# Substitutions in a minibinder against a RelE/ParE family toxin

The target was a RelE/ParE family toxin of a type II toxin-antitoxin system, from an unclassified Marinobacterium.

Target sequence: MKTYEINIRPTAELDTRNRYVQIYSESPENAKHWYRELISAIRTLEHLALRCPIAEEDAEFKLGIRHLVAGRYRVIYLTTDDSVEVLDIRHSRHTRRL

Starting binder sequence: MESLEEKLRKLAELMAKVLEENGYEVVEIAEFLNGIKQFIIKPKGAPDSDRRPIKNLELFQKSMDLSDAVEKGKISPEEAAEIFKEEVKKNR

A model of the two together, with the target as the first chain:
């Protein structure tokens, strides 16, 4: 089983920080929980990077952009031979009732 | 007697030093909620536009947890920095 090194682009790191701030302002405990769950999900890509589907965003670029659903968020990433490159963290379009 | 602001400033200085002594470069410091500082880091020698290891996200979480503990008076800045140092040393 192949293990991927996970790298985070600066913009994805910034987006993650900004979303932590947003959640923290309402509930520090919810921010901590959300952040822990997000990192845990991203860590699964060390082994499961090729199992996630191609993202709709890839239609324009055709670079093999994939996404991993993590709660209300999608982790947008690419793979190389030995690494995962996390490009962005985007809010899911799913309704809260789901 | 140190104010909360002075304690959080001291903690930020100590954590930045720990990072710099243990293989990271601090590329940005931003003020966060209630005066808590947030660090953007990269491995020393990496290009500014390069990708960053997932450890950066984990260290952010730890720094926030420790800053919160100092804010609540549970530990001193010096105690928090020592805990942070052990976390930074884990797995480069």
């Amino acid at each position: 089983m192949k293990t991927y090194e996970i790298n985070i682009r600066p913009t994805a790191e910034l987006d993650t920080r900004n979303r932590y701030v947003q959640i923290y302002s309402e509930s520090p405990e919810n921010a901590k929980h959300w952040y822990r769950e997000l990192i845990s999900a991203i860590r699964t890509l060390e082994h499961l990077a090729l199992r996630c589907p191609i993202a709709e965003e890839d239609a324009e670029f055709k670079l093999g952009i994939r996404h991993l659903v993590a709660g209300r968020y999608r982790v947008i990433y690419l793979t190389t031979d030995d690494s995962v490159e996390v490009l962005d963290i985007r809010h899911s379009r799913h309704t809260r009732r789901l | 007697m140190e104010s909360l602001e002075e304690k959080l400033r001291k903690l930020a200085e100590l954590m930045a030093k720990v990072l710099e002594e243990n293989g990271y470069e601090v590329v940005e410091i931003a003020e966060f909620l209630n005066g808590i500082k947030q660090f953007i880091i990269k491995p020393k020698g990496a290009p500014d536009s390069d990708r960053r290891p997932i450890k950066n996200l984990e260290l952010f979480q730890k720094s926030m947890d420790l800053s919160d503990a100092v804010e609540k008076g549970k530990i001193s800045p010096e105690e928090a920095a020592e805990i942070f140092k052990e976390e930074v040393k884990k797995n480069r």

All structures and outcomes below were computed predictions, and none was measured.

Trial 1. Leu33Phe+Phe60Val altered the binder's loop residue Leu33, which lay against target Val21 and Tyr24, and its helix 2 residue Phe60, which touched target Arg17, Tyr20 and Tyr35. Predicted affinity decreased sharply, and the starting design remained the incumbent, the best design so far. The variant could not be placed reliably on the target. Valine may have been too small to cover the two tyrosines, or phenylalanine too bulky for the loop.

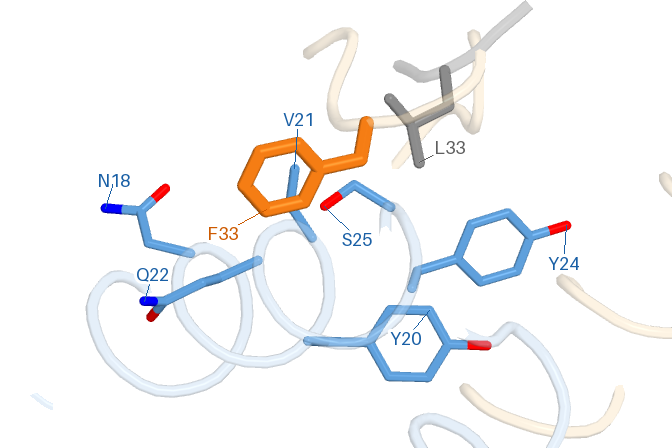
Leu33Phe overlaid on the incumbent's pose near target Val21 and Tyr24, with the old side chain gray, the new one orange and target residues blue. These views use one predicted model apiece and draw its polar contacts as dashes; some don't hold up in repeat predictions, and the text doesn't count them.

Trial 2. Leu33Asp+Ile54Glu changed the same loop leucine and the binder's Ile54 in helix 2, which touched target Ile6, Ile42 and Arg43 and shared a backbone hydrogen bond with Ile6. The variant was a poorer predicted binder. In a shifted pose, Asp33 made no lasting contact, Glu54 had only a salt bridge to target Arg43, and binder Arg51 left target Asn7 and Glu85. The new ion pair probably could not compensate for placing charges at two largely nonpolar patches.

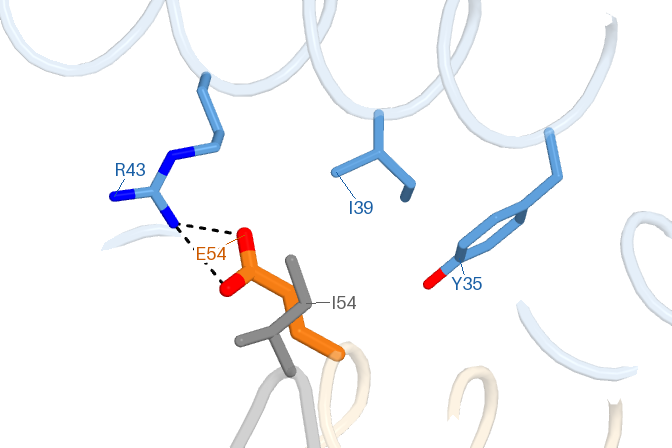
Ile54Glu near target Tyr35, Ile39 and Arg43, with the incumbent overlaid on the variant's pose.

Trial 3. Ile40Trp+Ile54Trp enlarged two binder residues, Ile40 in strand 2, which rested on target Arg17, and Ile54, beside target Ile6, Ile42 and Arg43. Predicted binding was much weaker, and no dependable model of the complex emerged. One or both indole rings may have been too large for the space between the proteins.

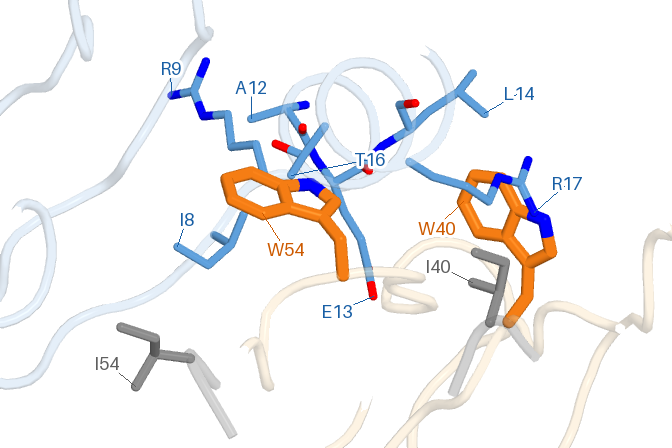
Ile40Trp+Ile54Trp overlaid on the incumbent's pose, with target Ile8, Glu13, Leu14 and Arg17.

Trial 4. Ala30Val+Arg52Ile replaced the binder's Ala30 in strand 1, which grazed target Arg17, and its loop residue Arg52, which touched target Pro10, formed a salt bridge with Glu13 and bonded backbone to backbone with Ile8. Predicted affinity increased, and the variant became the incumbent. Ile52 kept the backbone bond and lay against target Ile8, Pro10 and Glu13, while Val30 only brushed Val21. Binder Asn34 and Phe39 gained hydrogen bonds to target Tyr24 and Arg17, respectively. Nonpolar packing at position 52 plausibly outweighed the salt bridge, although neither substitution was tested alone.

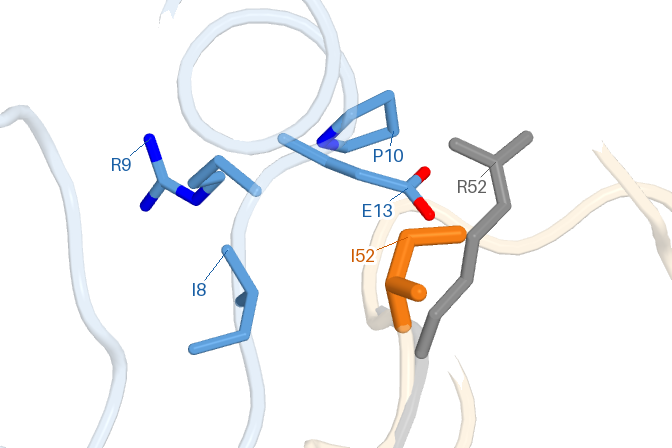
Arg52Ile beside target Ile8, Pro10 and Glu13.

Trial 5. Arg51Lys+Asp68Gly involved two charged binder residues. Arg51, in a loop, touched target Asn7 and paired with Glu85, while Asp68, in helix 2, paired with target Lys32 but sat near the like charge of Glu29. Predicted affinity was essentially unchanged, and the incumbent stayed. Lys51 still touched Asn7, but both salt bridges disappeared, as did the hydrogen bond from binder Asn34 to target Tyr24. These interactions apparently contributed little on balance.

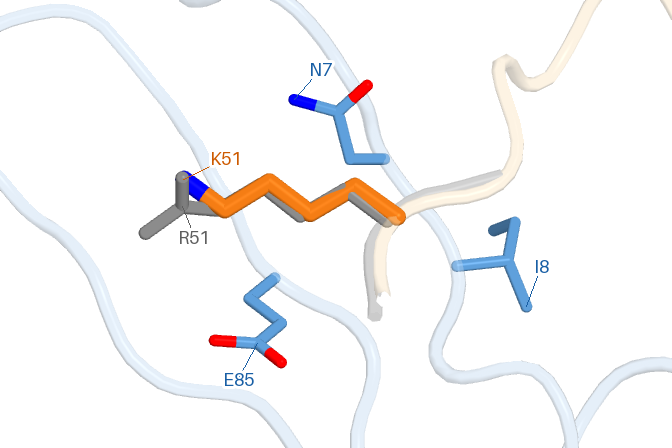
Arg51Lys with target Asn7, Ile8 and Glu85.

Trial 6. Asn34Glu+Leu57Tyr changed the binder's loop residue Asn34, hydrogen-bonded to target Tyr24, and Leu57 in helix 2, which sat among target Ile8, Glu13 and Ile39 and made a backbone hydrogen bond to Tyr35. The predicted effect was negative. Glu34 lost its hold on the target, whereas Tyr57 kept the leucine's contacts and added packing against Tyr35. Binder Phe32 moved from target Val21 and Tyr24 to Arg17. The cost may have come from this rearrangement or from placing a hydroxyl in a mostly nonpolar site.

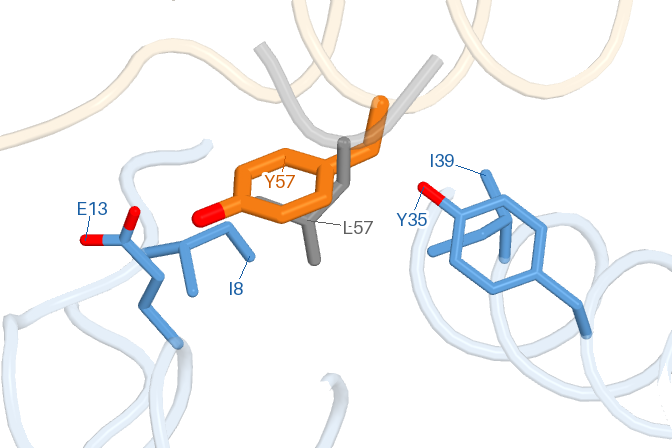
Leu57Tyr among target Ile8, Glu13, Tyr35 and Ile39.

Trial 7. Glu58Tyr+Phe60Tyr lay within binder helix 2, where Glu58 touched target Ile39 and paired with Arg43, and Phe60 met target Arg17, Tyr20 and Tyr35. Predicted affinity was far lower. With no trustworthy pose, the cause remained uncertain, but the loss of charge pairing and an unsatisfied hydroxyl at position 60 were both plausible.

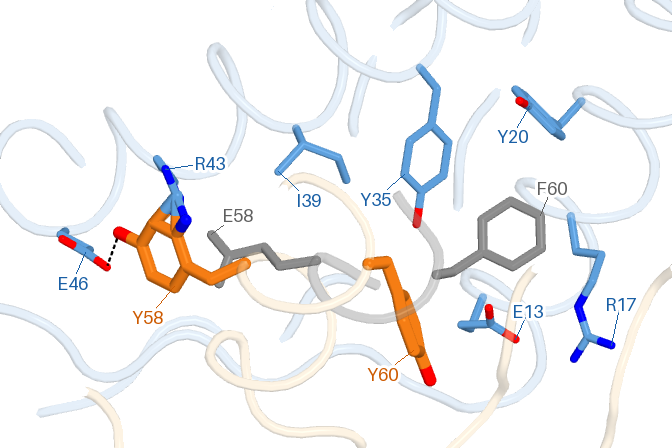
Glu58Tyr+Phe60Tyr with target Arg17, Tyr20, Tyr35, Ile39 and Arg43.

Trial 8. Arg51Ser shortened the binder loop residue that touched target Asn7 and formed a salt bridge with Glu85. Predicted binding was stronger, and the substitution was carried forward. Ser51 stayed against Asn7 and hydrogen-bonded to Glu85, and binder Leu57 gained packing against target Tyr35. Since the lysine variant had brought no gain, the site seemed to prefer a compact polar group to a long, flexible cation.

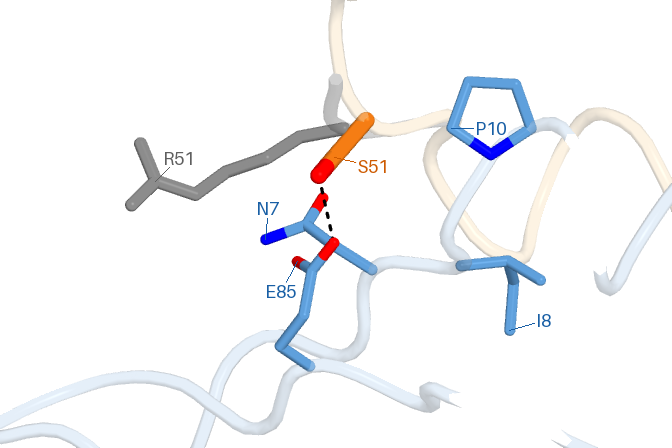
Arg51Ser near target Asn7, Pro10 and Glu85.

Trial 9. Leu57Ala+Arg92Tyr altered binder Leu57, then in contact with target Ile8, Glu13, Tyr35 and Ile39, and the binder's last residue, which had no stable target contact. The result was a far poorer predicted binder whose position on the target was unresolved. Alanine probably left a cavity where leucine had been, though a contribution from Tyr92 could not be excluded.

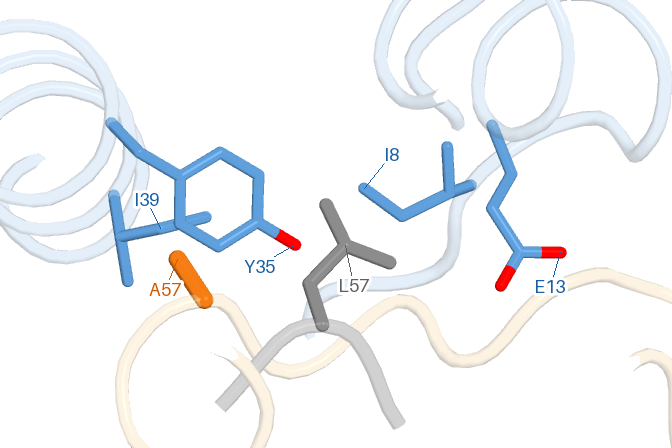
Leu57Ala overlaid on the incumbent's pose among target Ile8, Glu13, Tyr35 and Ile39.

Trial 10. Asp65Gln+Lys72Pro changed the later turns of binder helix 2, where Asp65 paired with target Arg36 and Lys72 lay near the like charge of target Lys32. The predicted effect was neutral, and the incumbent was retained. Neither new residue engaged the target. Either both electrostatic interactions were minor, or the lost attraction and the relieved repulsion cancelled.

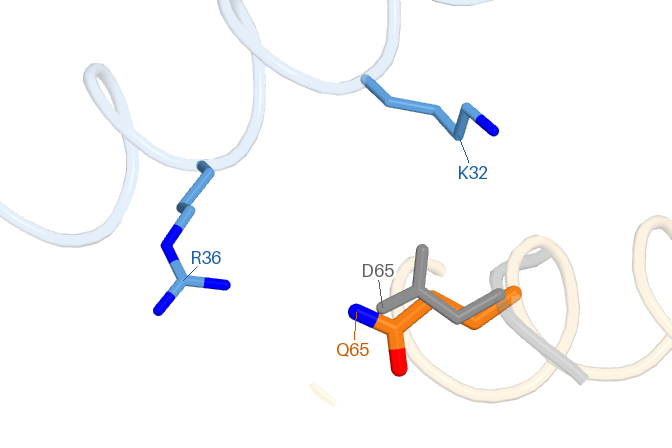
Asp65Gln with target Lys32 and Arg36.

Trial 11. Ile52Val+Ile54Ser trimmed binder Ile52, which touched target Pro10 and Glu13, and binder Ile54, which touched target Ile6, Ile42 and Arg43. Predicted affinity stayed about level, and neither substitution was kept. Most of that packing vanished, but the backbone hydrogen bonds to target Ile8 and Ile6 persisted, and Ser54 added a hydrogen bond to the Ile6 backbone. Main-chain pairing, which Glu54 had lost, may therefore have mattered more here than side-chain bulk.

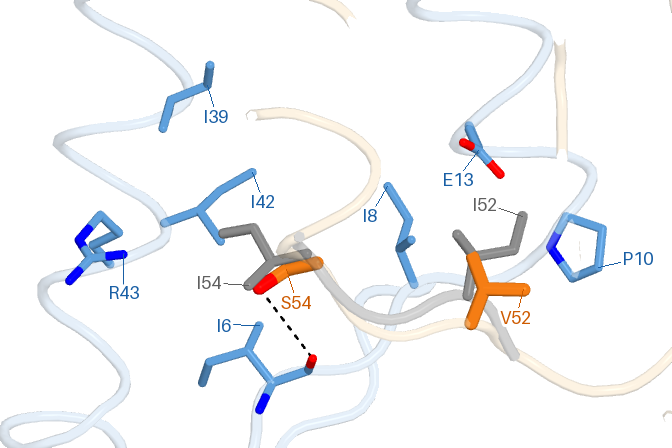
Ile52Val+Ile54Ser with target Ile6, Ile8, Pro10, Glu13, Ile42 and Arg43.

Trial 12. Ser49Ile+Asp65Glu replaced a binder loop serine that skimmed target Pro10 and lengthened the helix 2 aspartate paired with target Arg36. Predicted affinity decreased greatly. Ile49 still only skimmed Pro10, and Glu65 kept the salt bridge while also reaching target Lys32. Binder Asn34 lost its bond to target Tyr24, but that loss had been tolerated in trial 5, so the contacts did not explain the result.

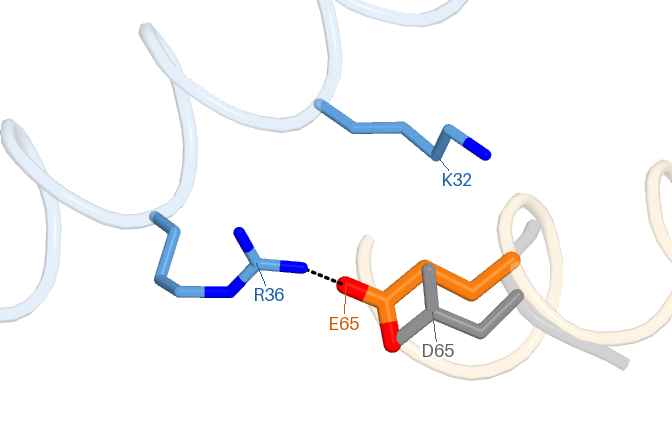
Asp65Glu beside target Lys32 and Arg36.

Trial 13. Val26Ile+Leu57Phe changed a residue of binder strand 1 with no lasting target contact, together with the leucine set among target Ile8, Glu13, Tyr35 and Ile39. Predicted affinity was higher, and both substitutions entered the incumbent. Phe57 preserved the leucine's contacts and extended to target Thr16, while binder Ile54 and Asp68 gained packing against target Ile8 and Tyr24, respectively. A larger ring without a hydroxyl probably filled the site better, consistent with the alanine and tyrosine variants, although its effect was not separated from that of Val26Ile.

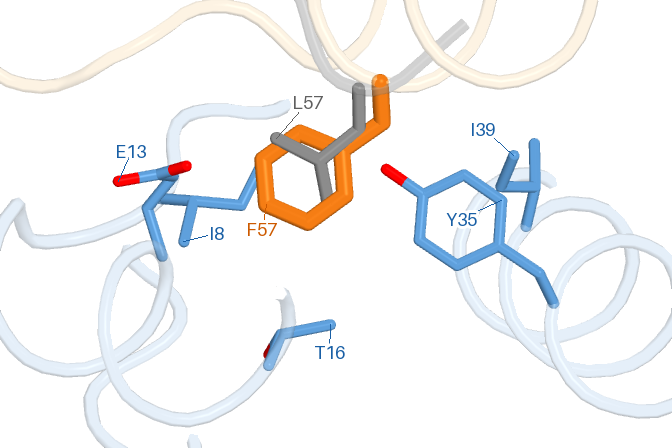
Leu57Phe among target Ile8, Glu13, Thr16, Tyr35 and Ile39.

Trial 14. Leu19Phe+Gln61Ala altered binder Leu19 in helix 1, which did not engage the target, and binder Gln61 in helix 2, which lay across target Tyr35, Arg36 and Ile39. The predicted effect was strongly negative. Ala61 reached only Tyr35, binder Glu28 lost a salt bridge to target Arg17, and binder Phe32 left target Val21 and Tyr24. Phe19 may have disturbed the binder's own packing and displaced strand 1, but this trial alone could not assign the cause.

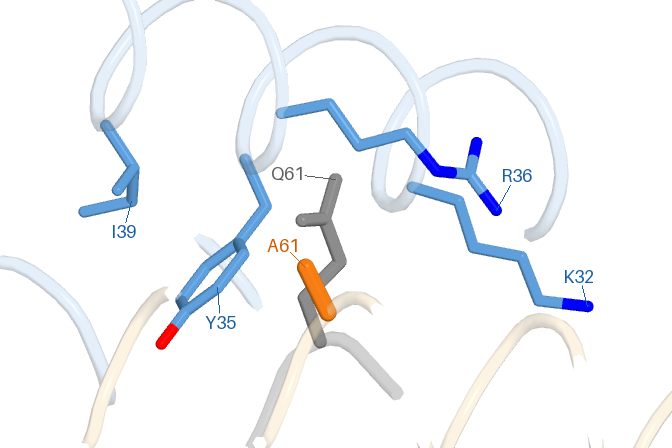
Gln61Ala with target Tyr35, Arg36 and Ile39.

Trial 15. Gln61Ala+Ser67Tyr combined the same truncation opposite target Tyr35, Arg36 and Ile39 with a change at a binder helix 2 serine that had no regular target partner. Predicted binding was comparable to that of the incumbent, which was kept. Ala61 again touched only Tyr35, and Tyr67 found no partner. The wider contacts of glutamine thus appeared dispensable, pointing to Leu19Phe as the likelier cause in trial 14.

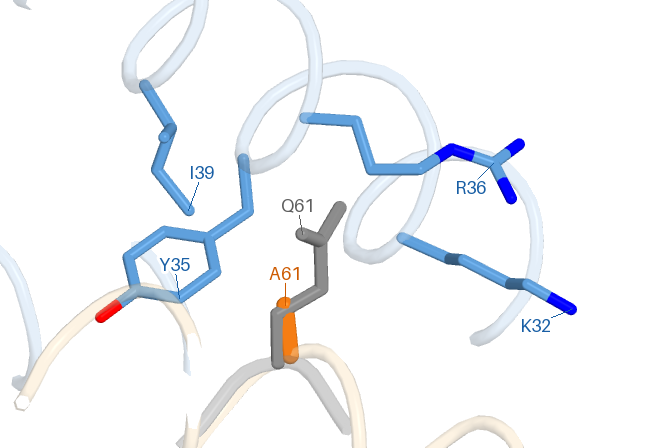
Gln61Ala near target Lys32, Tyr35, Arg36 and Ile39.

Trial 16. Phe39Pro+Gln61Ala joined that truncation to a proline in binder strand 2, where Phe39 then had no persistent target contact. Predicted affinity was much lower. Ala61 retained only target Tyr35, and the Pro39 backbone hydrogen-bonded to target Arg17, but binder Glu28, Phe32 and Asn34 lost interactions with target Arg17, Tyr20 and Tyr24, respectively. Proline lacks an amide hydrogen and restricts the backbone, so it probably distorted the strands that positioned these residues.

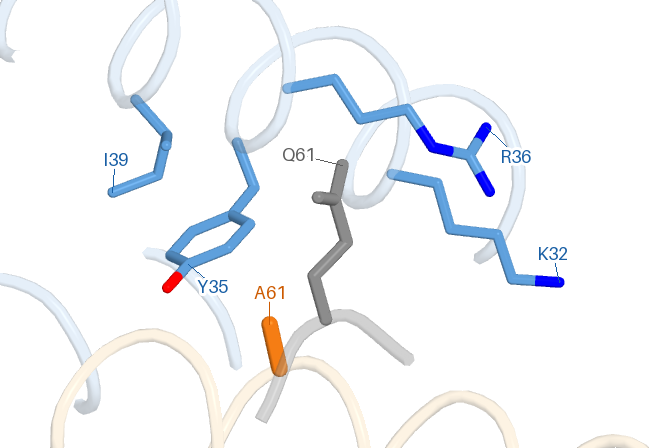
Gln61Ala opposite target Tyr35, Arg36 and Ile39.

Trial 17. Lys55Glu reversed the charge of a binder helix 2 residue in marginal contact with target Arg43. There was no appreciable change in predicted affinity, and the incumbent stood. Glu55 formed a salt bridge with Arg43, while among other shifts the bridge from binder Glu28 to target Arg17 was lost. The changes may have offset one another, or the new ion pair may have been worth little in competition with water.

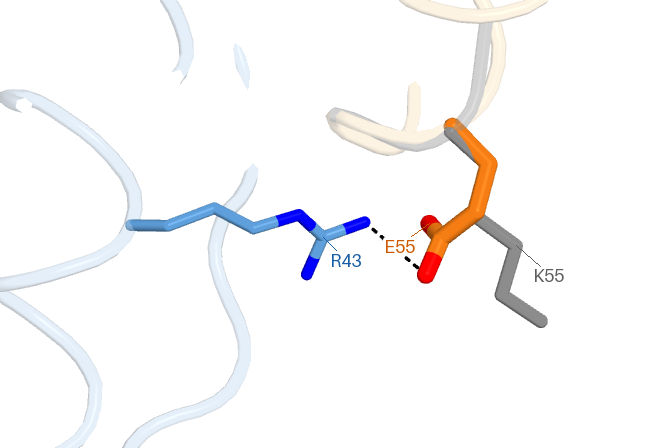
Lys55Glu beside target Arg43.

The best design overall came from trial 13 and carried Val26Ile+Ala30Val+Arg51Ser+Arg52Ile+Leu57Phe. It was a far better predicted binder than the starting design, and its interface was modelled with confidence.

Final binder sequence: MESLEEKLRKLAELMAKVLEENGYEIVEIVEFLNGIKQFIIKPKGAPDSDSIPIKNFELFQKSMDLSDAVEKGKISPEEAAEIFKEEVKKNR

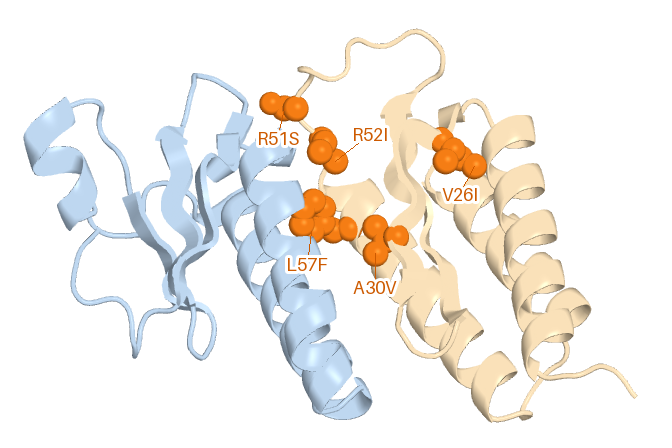
The whole final complex, with the target pale blue, the binder pale orange and the side chains that differ from the start as orange spheres.

Taken together, the predictions favored a nonpolar center on binder helix 2. The best design had phenylalanine at position 57, among target Ile8, Glu13, Thr16, Tyr35 and Ile39, and phenylalanine at position 60, against target Tyr20 and Tyr35. Next to this center, the predictions favored backbone pairing of binder positions 52 and 54 with target Ile8 and Ile6. Isoleucine suited both, valine at 52 with serine at 54 was tolerated, and a small hydrogen-bonding residue at 51 suited target Glu85. Binder Phe32 and Met64 supplied nonpolar cover around target Tyr20 and Tyr24, binder Ile40 rested on target Arg17, and binder Glu58 paired with target Arg43. Side-chain contacts at binder positions 55, 61, 65, 68 and 72 seemed less important.

The predictions disfavored variants with small residues or tyrosine at binder positions 57 or 60, acidic residues at 33 and 54, tryptophans at 40 and 54, added bulk at 19 or proline at 39, as well as Ser49Ile+Asp65Glu for no evident reason. Because these substitutions were made in pairs, the case against any one of them remained an inference.